The target is the anti-sigma factor antagonist from Desulfacinum.

Target sequence: MGIRLDWNEDGAVSVAIEGRLDLETVPGIRKELLKAFKKRRPTEVVVDLEGIGRMDTAGVALLVELRNLVSGKGGSWRLERVSESVMKMLELARLDILADAGADHGRN

Starting minibinder sequence: MVRFKDLSEEEKSEWIREGQYLRLKLLRIMVRNRKKELRKIKDPEEKRRLRREFRDFLREDREYPRKRHGKYLNPYEEFIDALEEDFEKD

Here is the predicted structure of the unmutated complex.
Amino acid sequence: MGIRLDWNEDGAVSVAIEGRLDLETVPGIRKELLKAFKKRRPTEVVVDLEGIGRMDTAGVALLVELRNLVSGKGGSWRLERVSESVMKMLELARLDILADAGADHGRN
Amino acid sequence: MVRFKDLSEEEKSEWIREGQYLRLKLLRIMVRNRKKELRKIKDPEEKRRLRREFRDFLREDREYPRKRHGKYLNPYEEFIDALEEDFEKD
Repeated sequence: MGIRLDWNEDGAVSVAIEGRLDLETVPGIRKELLKAFKKRRPTEVVVDLEGIGRMDTAGVALLVELRNLVSGKGGSWRLERVSESVMKMLELARLDILADAGADHGRN
Repeated sequence: MVRFKDLSEEEKSEWIREGQYLRLKLLRIMVRNRKKELRKIKDPEEKRRLRREFRDFLREDREYPRKRHGKYLNPYEEFIDALEEDFEKD
């Protein structure tokens, strides 16, 4: 199914990714996102992963690249609706791309 | 958006190559960071356990794309192999 971008008036964007985020889909998704962000620079990016059925390290690489791109230009970044399996992969990778928008329900 | 399944075989090969390059870039960072973390661990049993955990992750991560996309050349395979070997030496 791919990606969906929902912009608001303040320049924040919600990026919903559905299906696979892996070696097979990442190059296409990357191209679309880079094109969109070149056309309009977001001040805040929220990546919604609820629709992800499979993710591999190519998928993680894309998320890291997007976080770096957004943060490097002074924008804010977070992930939401991250499944347990994806969460474990991100934690194992020792990357600091995990963020909840202040909603920490005792997961500490 | 163009889907992988709609590509010619030549285009699929190029698409896989691009994805593998992205994987290699990430894996380099992950290996570097994990080696730094392991050097700080004082308990030898904990260090060995965490090293084994990451090694198993690298192996599994490599097997999945090989199984699914093995017919497409991965020009970065030797570099990915070297990262895994380098990690095991440490």

All structures and binding changes here are computed predictions, not laboratory measurements.

## Candidate 1

Q: Binder D61, in helix 2, hydrogen-bonds to and rests against target T57. What does D61→S do?

A: Predicted binding is about the same, and the starting design remains the parent. The shorter serine only grazes T57, while binder R68 gains contact with target E24. The hydrogen bond appears dispensable here.

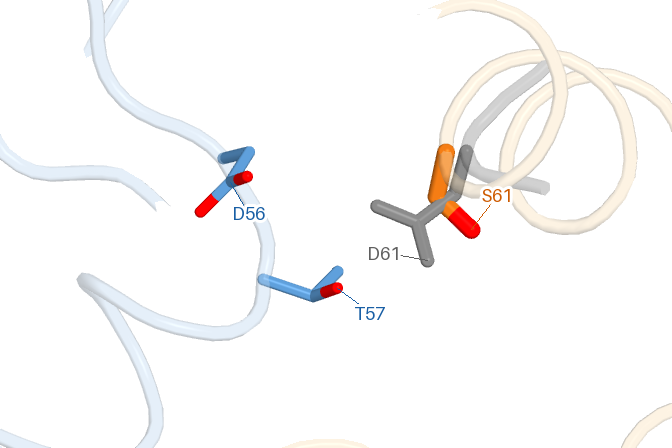
D61→S beside target D56 and T57, with the old side chain gray, the new one orange and target residues blue. In every panel, a dashed line is a polar contact in that particular model; some don't hold up in repeat predictions, and the text doesn't count them.

## Candidate 2

Q: In binder helix 1, R23 hydrogen-bonds to target T57 and touches A58, and R34 bonds to the target's L92 backbone. Binder E53, in helix 2, also meets L92. What follows from R23→E, R34→T and E53→S?

A: The trio is predicted to diminish binding sharply and is dropped. Both arginines' hydrogen bonds vanish: E23 merely touches T57, and T34 and S53 scarcely reach the target. These losses may add up, but no single change can be blamed.

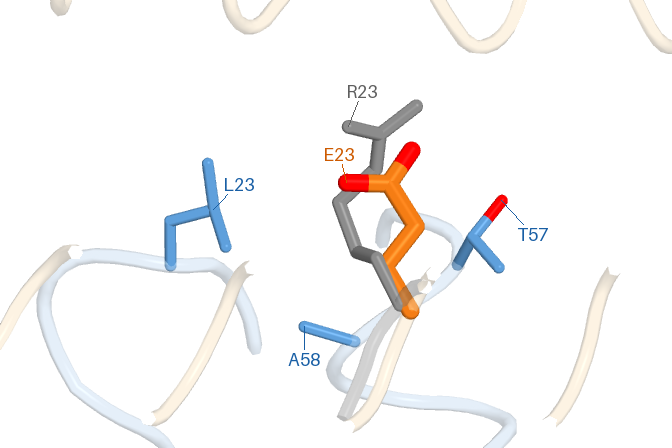
R23→E with target L23, T57 and A58.

## Candidate 3

Q: Binder F4, in a loop, lies against target E24, and binder M30, in helix 1, against target A93. How do F4→R and M30→F fare?

A: Predicted binding falls steeply, so the parent stays. R4 finds no lasting partner, F30 still meets A93, and binder M1 loses target I29. The rigid ring may fit poorly, or the loop may loosen.

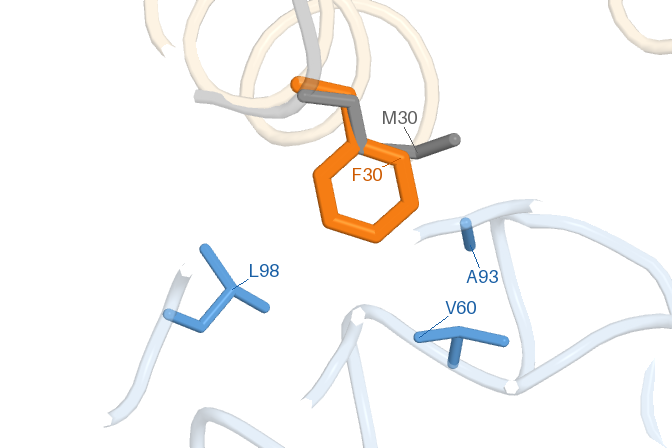
M30→F with target V60, A93 and L98.

## Candidate 4

Q: What if binder F4, against target E24, undergoes F4→L alone?

A: Modelled binding is essentially unchanged, and F4 is retained. Leucine keeps the E24 contact, suggesting that an aromatic ring is unnecessary there.

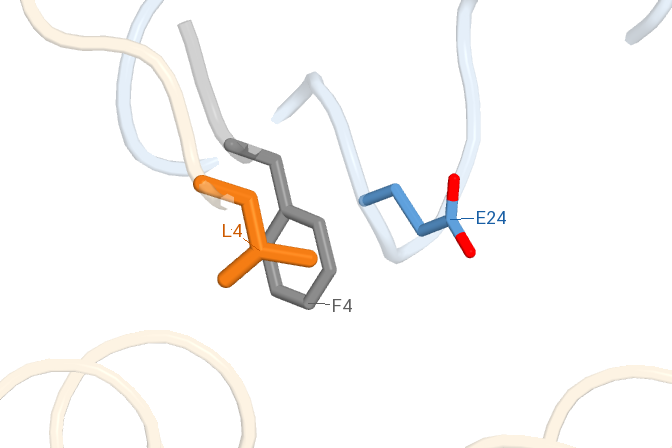
F4→L beside target E24.

## Candidate 5

Q: Binder L26, in helix 1, sits against target T57, V60 and A61. What comes of L26→M?

A: The change is predicted to boost binding, giving a new parent. Methionine keeps those partners and adds target V64, although binder R23 loses its hydrogen bond to T57. A longer, flexible side chain probably follows this largely nonpolar helix surface better.

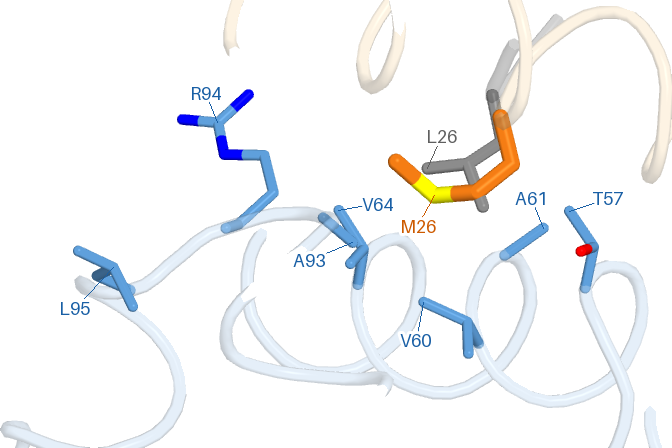
L26→M with target residues including T57, V60, A61 and V64.

## Candidate 6

Q: Binder R23 now simply touches target T57, and binder N33, also in helix 1, skims target A93 and R94. What about R23→L with N33→R?

A: Binding is predicted to diminish, and neither change is kept. The leucine meets target L23, T57 and A58, R33 remains peripheral, and binder Q20 loses target L23. These contacts do not clearly explain the decline.

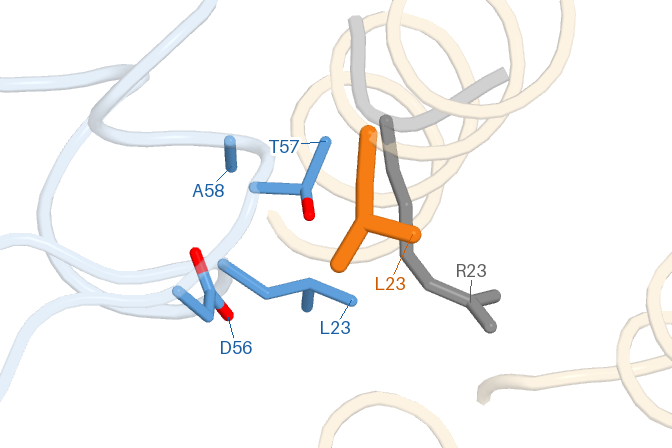
R23→L with target L23, D56, T57 and A58.

## Candidate 7

Q: In helix 1, binder W15 hydrogen-bonds to the target's E24 backbone and covers P27 and G28. Binder Q20 touches target L23, and binder L22 grazes target R30 and its surroundings. What do W15→M, Q20→M and L22→H do?

A: Together they are predicted to diminish binding and are discarded. M20 keeps target L23 and H22 meets R30, but M15 holds only P27. Losing tryptophan's broad ring and hydrogen bond is a plausible cause, though it is not tested alone.

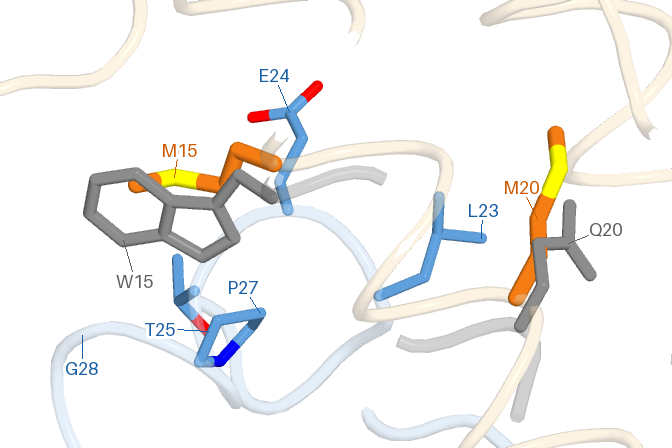
W15→M and Q20→M with target L23, E24, T25, P27 and G28.

## Candidate 8

Q: With binder R23 still against target T57, what does R23→L do by itself?

A: It is predicted to diminish binding, leaving the parent in place. Leucine again reaches target L23, T57 and A58, so wider contact is no guarantee of a gain. This change could account for candidate 6's decline.

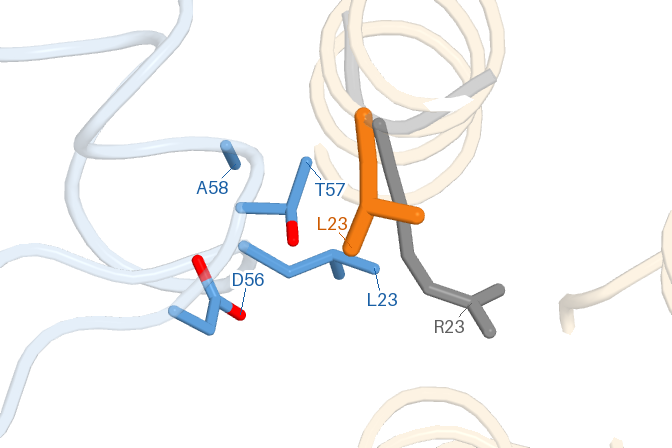
R23→L near target L23, D56, T57 and A58.

## Candidate 9

Q: Binder P65, in helix 2, only brushes target L23. What happens when P65→S joins R23→L, beside target T57, and N33→R, near target A93 and R94?

A: This combination is predicted to boost binding, and all three changes enter the parent. The leucine touches target T57 and A58, R33 meets R94, and binder Y64 gains target D22 and D56. Only P65→S separates this from candidate 6, so it makes the difference in this setting. Serine itself hardly touches the target; removing proline may let helix 2 settle more favorably.

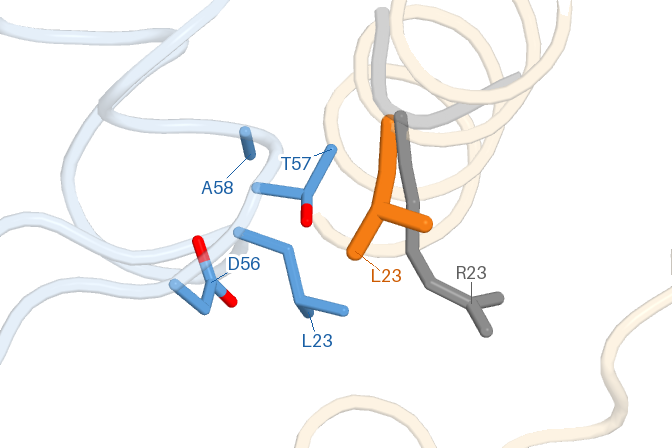
R23→L alongside target L23, D56, T57 and A58.

## Candidate 10

Q: Binder S13, in helix 1, has no stable target contact. What is the effect of S13→V?

A: Predicted binding holds about level, and S13 stays. Valine finds no partner either, which probably explains the indifference.

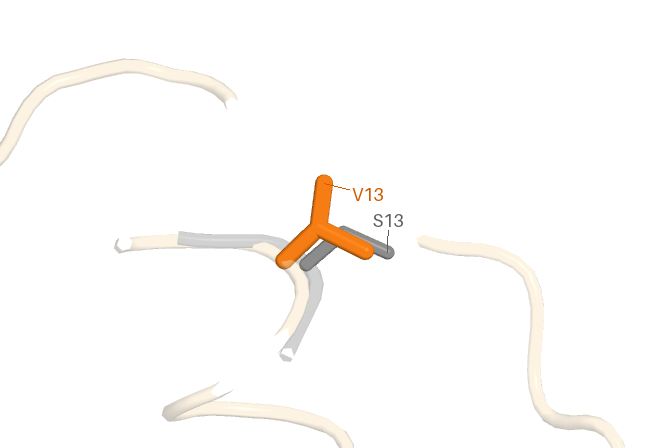
S13→V, with no target residue close enough to draw.

## Candidate 11

Q: Binder H69, in helix 2, contacts target L23 and E24, while binder F79, in helix 3, has no steady target partner. How do H69→Q and F79→Q fare?

A: A boost in binding is predicted, and both are carried forward. Q69 keeps target L23, and Q79 stays out of contact. Binder S65 now hydrogen-bonds to target D56, and binder M26 reaches target L95. The interface may have shifted favorably, but neither change is isolated.

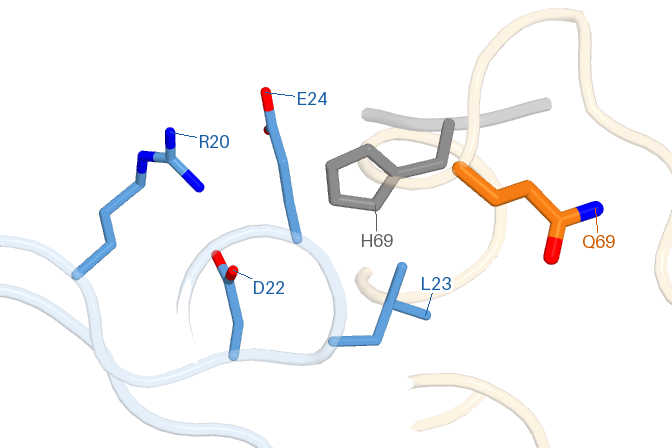
H69→Q with target R20, D22, L23 and E24.

## Candidate 12

Q: Binder F54, in helix 2, lightly brushes target L92. What does F54→Q bring?

A: It is predicted to diminish binding, so F54 remains. Glutamine is just as marginal at L92, but the bond from binder S65 to target D56 disappears. Phenylalanine may help position the helix.

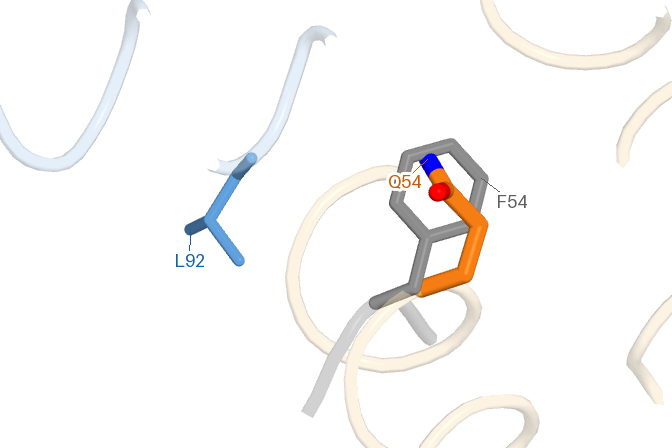
F54→Q beside target L92.

## Candidate 13

Q: Binder M26 nestles among target T57, V60, A61, V64 and L95, and binder S65 bonds to target D56. What results from M26→F and S65→A?

A: The pair is predicted to diminish binding greatly and is rejected. F26 retains only A61 and V64, and alanine lacks the hydroxyl that bonded to D56. Both a poorly fitting ring and the missing bond may contribute.

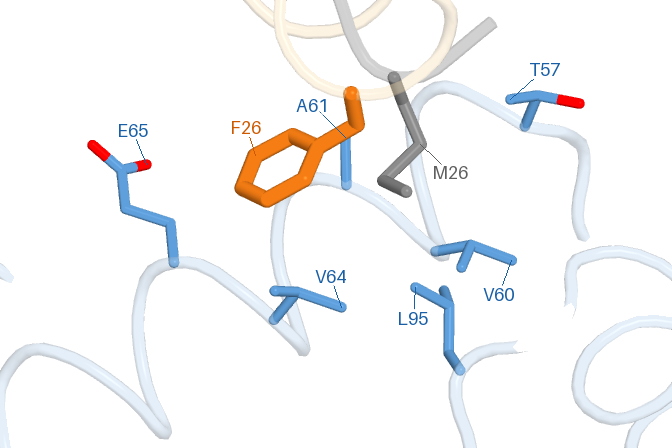
M26→F with target T57, V60, A61, V64, E65 and L95.

## Candidate 14

Q: Binder Y64, in helix 2, hydrogen-bonds to target D22 and lies against R54 and D56. How does Y64→Q turn out?

A: Predicted binding diminishes, and tyrosine is kept. Glutamine only skims R54, and binder S65 loses its bond to D56. The hydroxyl-tipped ring probably spans this polar loop surface in a way glutamine cannot.

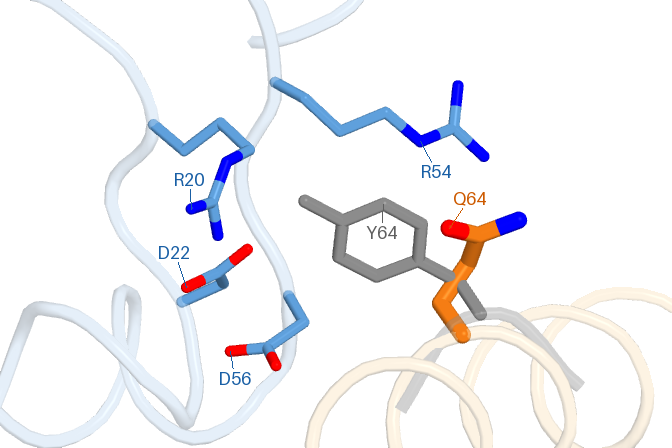
Y64→Q with target R20, D22, R54 and D56.

## Candidate 15

Q: Binder F4 and F54 graze target E24 and L92 respectively, while binder M26 fills the patch around target V60, V64 and L95. What do F4→K, M26→Q and F54→E do?

A: A large drop in binding is predicted, so the parent stands. K4 has no lasting contact and Q26 loses V64 and L95, although E54 forms a salt bridge with target R94. A polar amide likely suits the nonpolar patch poorly, and losing F54 may also matter, as in candidate 12.

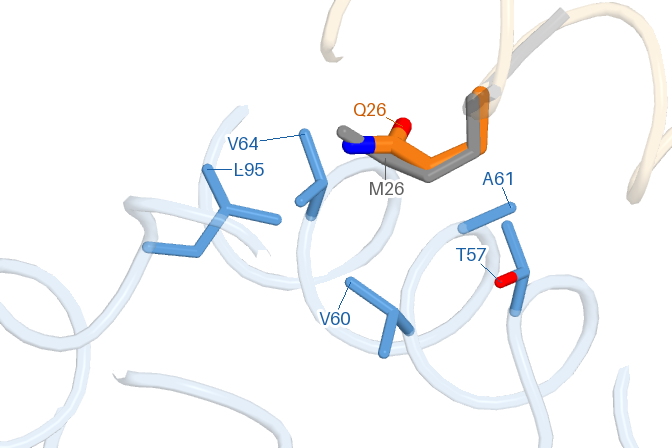
M26→Q with target T57, V60, A61, V64 and L95.

## Candidate 16

Q: Binder G19, in helix 1, makes glancing contact with target L23, P27 and A58, and binder Q69 rests on target L23. What follows G19→L and Q69→W?

A: They are predicted to diminish binding severely, and neither is adopted. The binder can no longer be placed reliably, so its new contacts are unknown. Either larger side chain might crowd the interface, as when leucine fills the tight space a glycine allows.

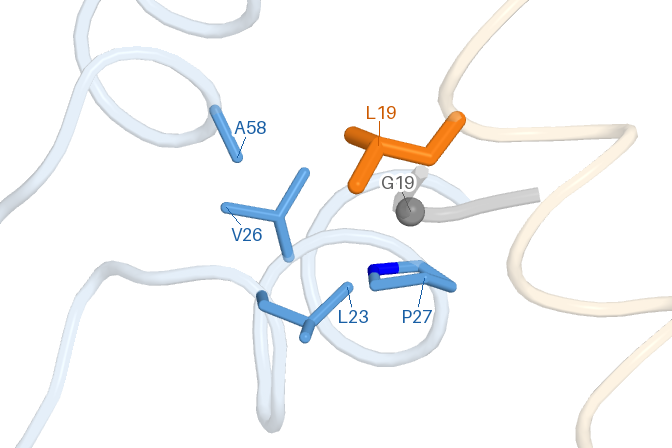
G19→L with target L23, V26, P27 and A58.

## What the target wants

Candidate 11 is the best overall, carrying R23→L, L26→M, N33→R, P65→S, H69→Q and F79→Q. It is predicted to bind far better than the start, with a confidently modelled interface.

Final sequence: MVRFKDLSEEEKSEWIREGQYLLLKMLRIMVRRRKKELRKIKDPEEKRRLRREFRDFLREDREYSRKRQGKYLNPYEEQIDALEEDFEKD

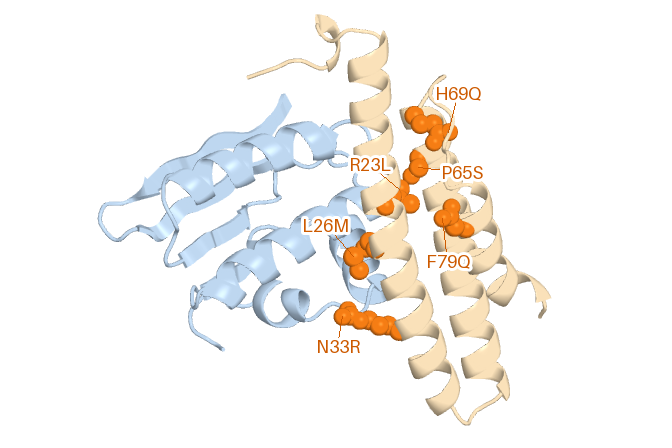
The final complex, with the target pale blue, the binder pale orange and changed side chains as orange spheres.

In binder helix 1, the predictions favor a flexible, nonpolar methionine at 26, against target V60, A61, V64 and L95. They also support keeping W15 over target P27 and G28, M30 by target A93, and a tiny residue at 19, though these are only varied alongside other changes. Binder E18 and E37 form salt bridges with target R30 and R94, but their value is untested.

In helix 2, the predictions favor tyrosine at 64 for target D22, R54 and D56, serine over proline at 65 beside D56, and phenylalanine at 54 despite its light contact. They argue against R23→L on its own and against glutamine at 54 or 64. More tentatively, they discourage aromatic or polar side chains at 26 and added bulk at 19 and 69 together.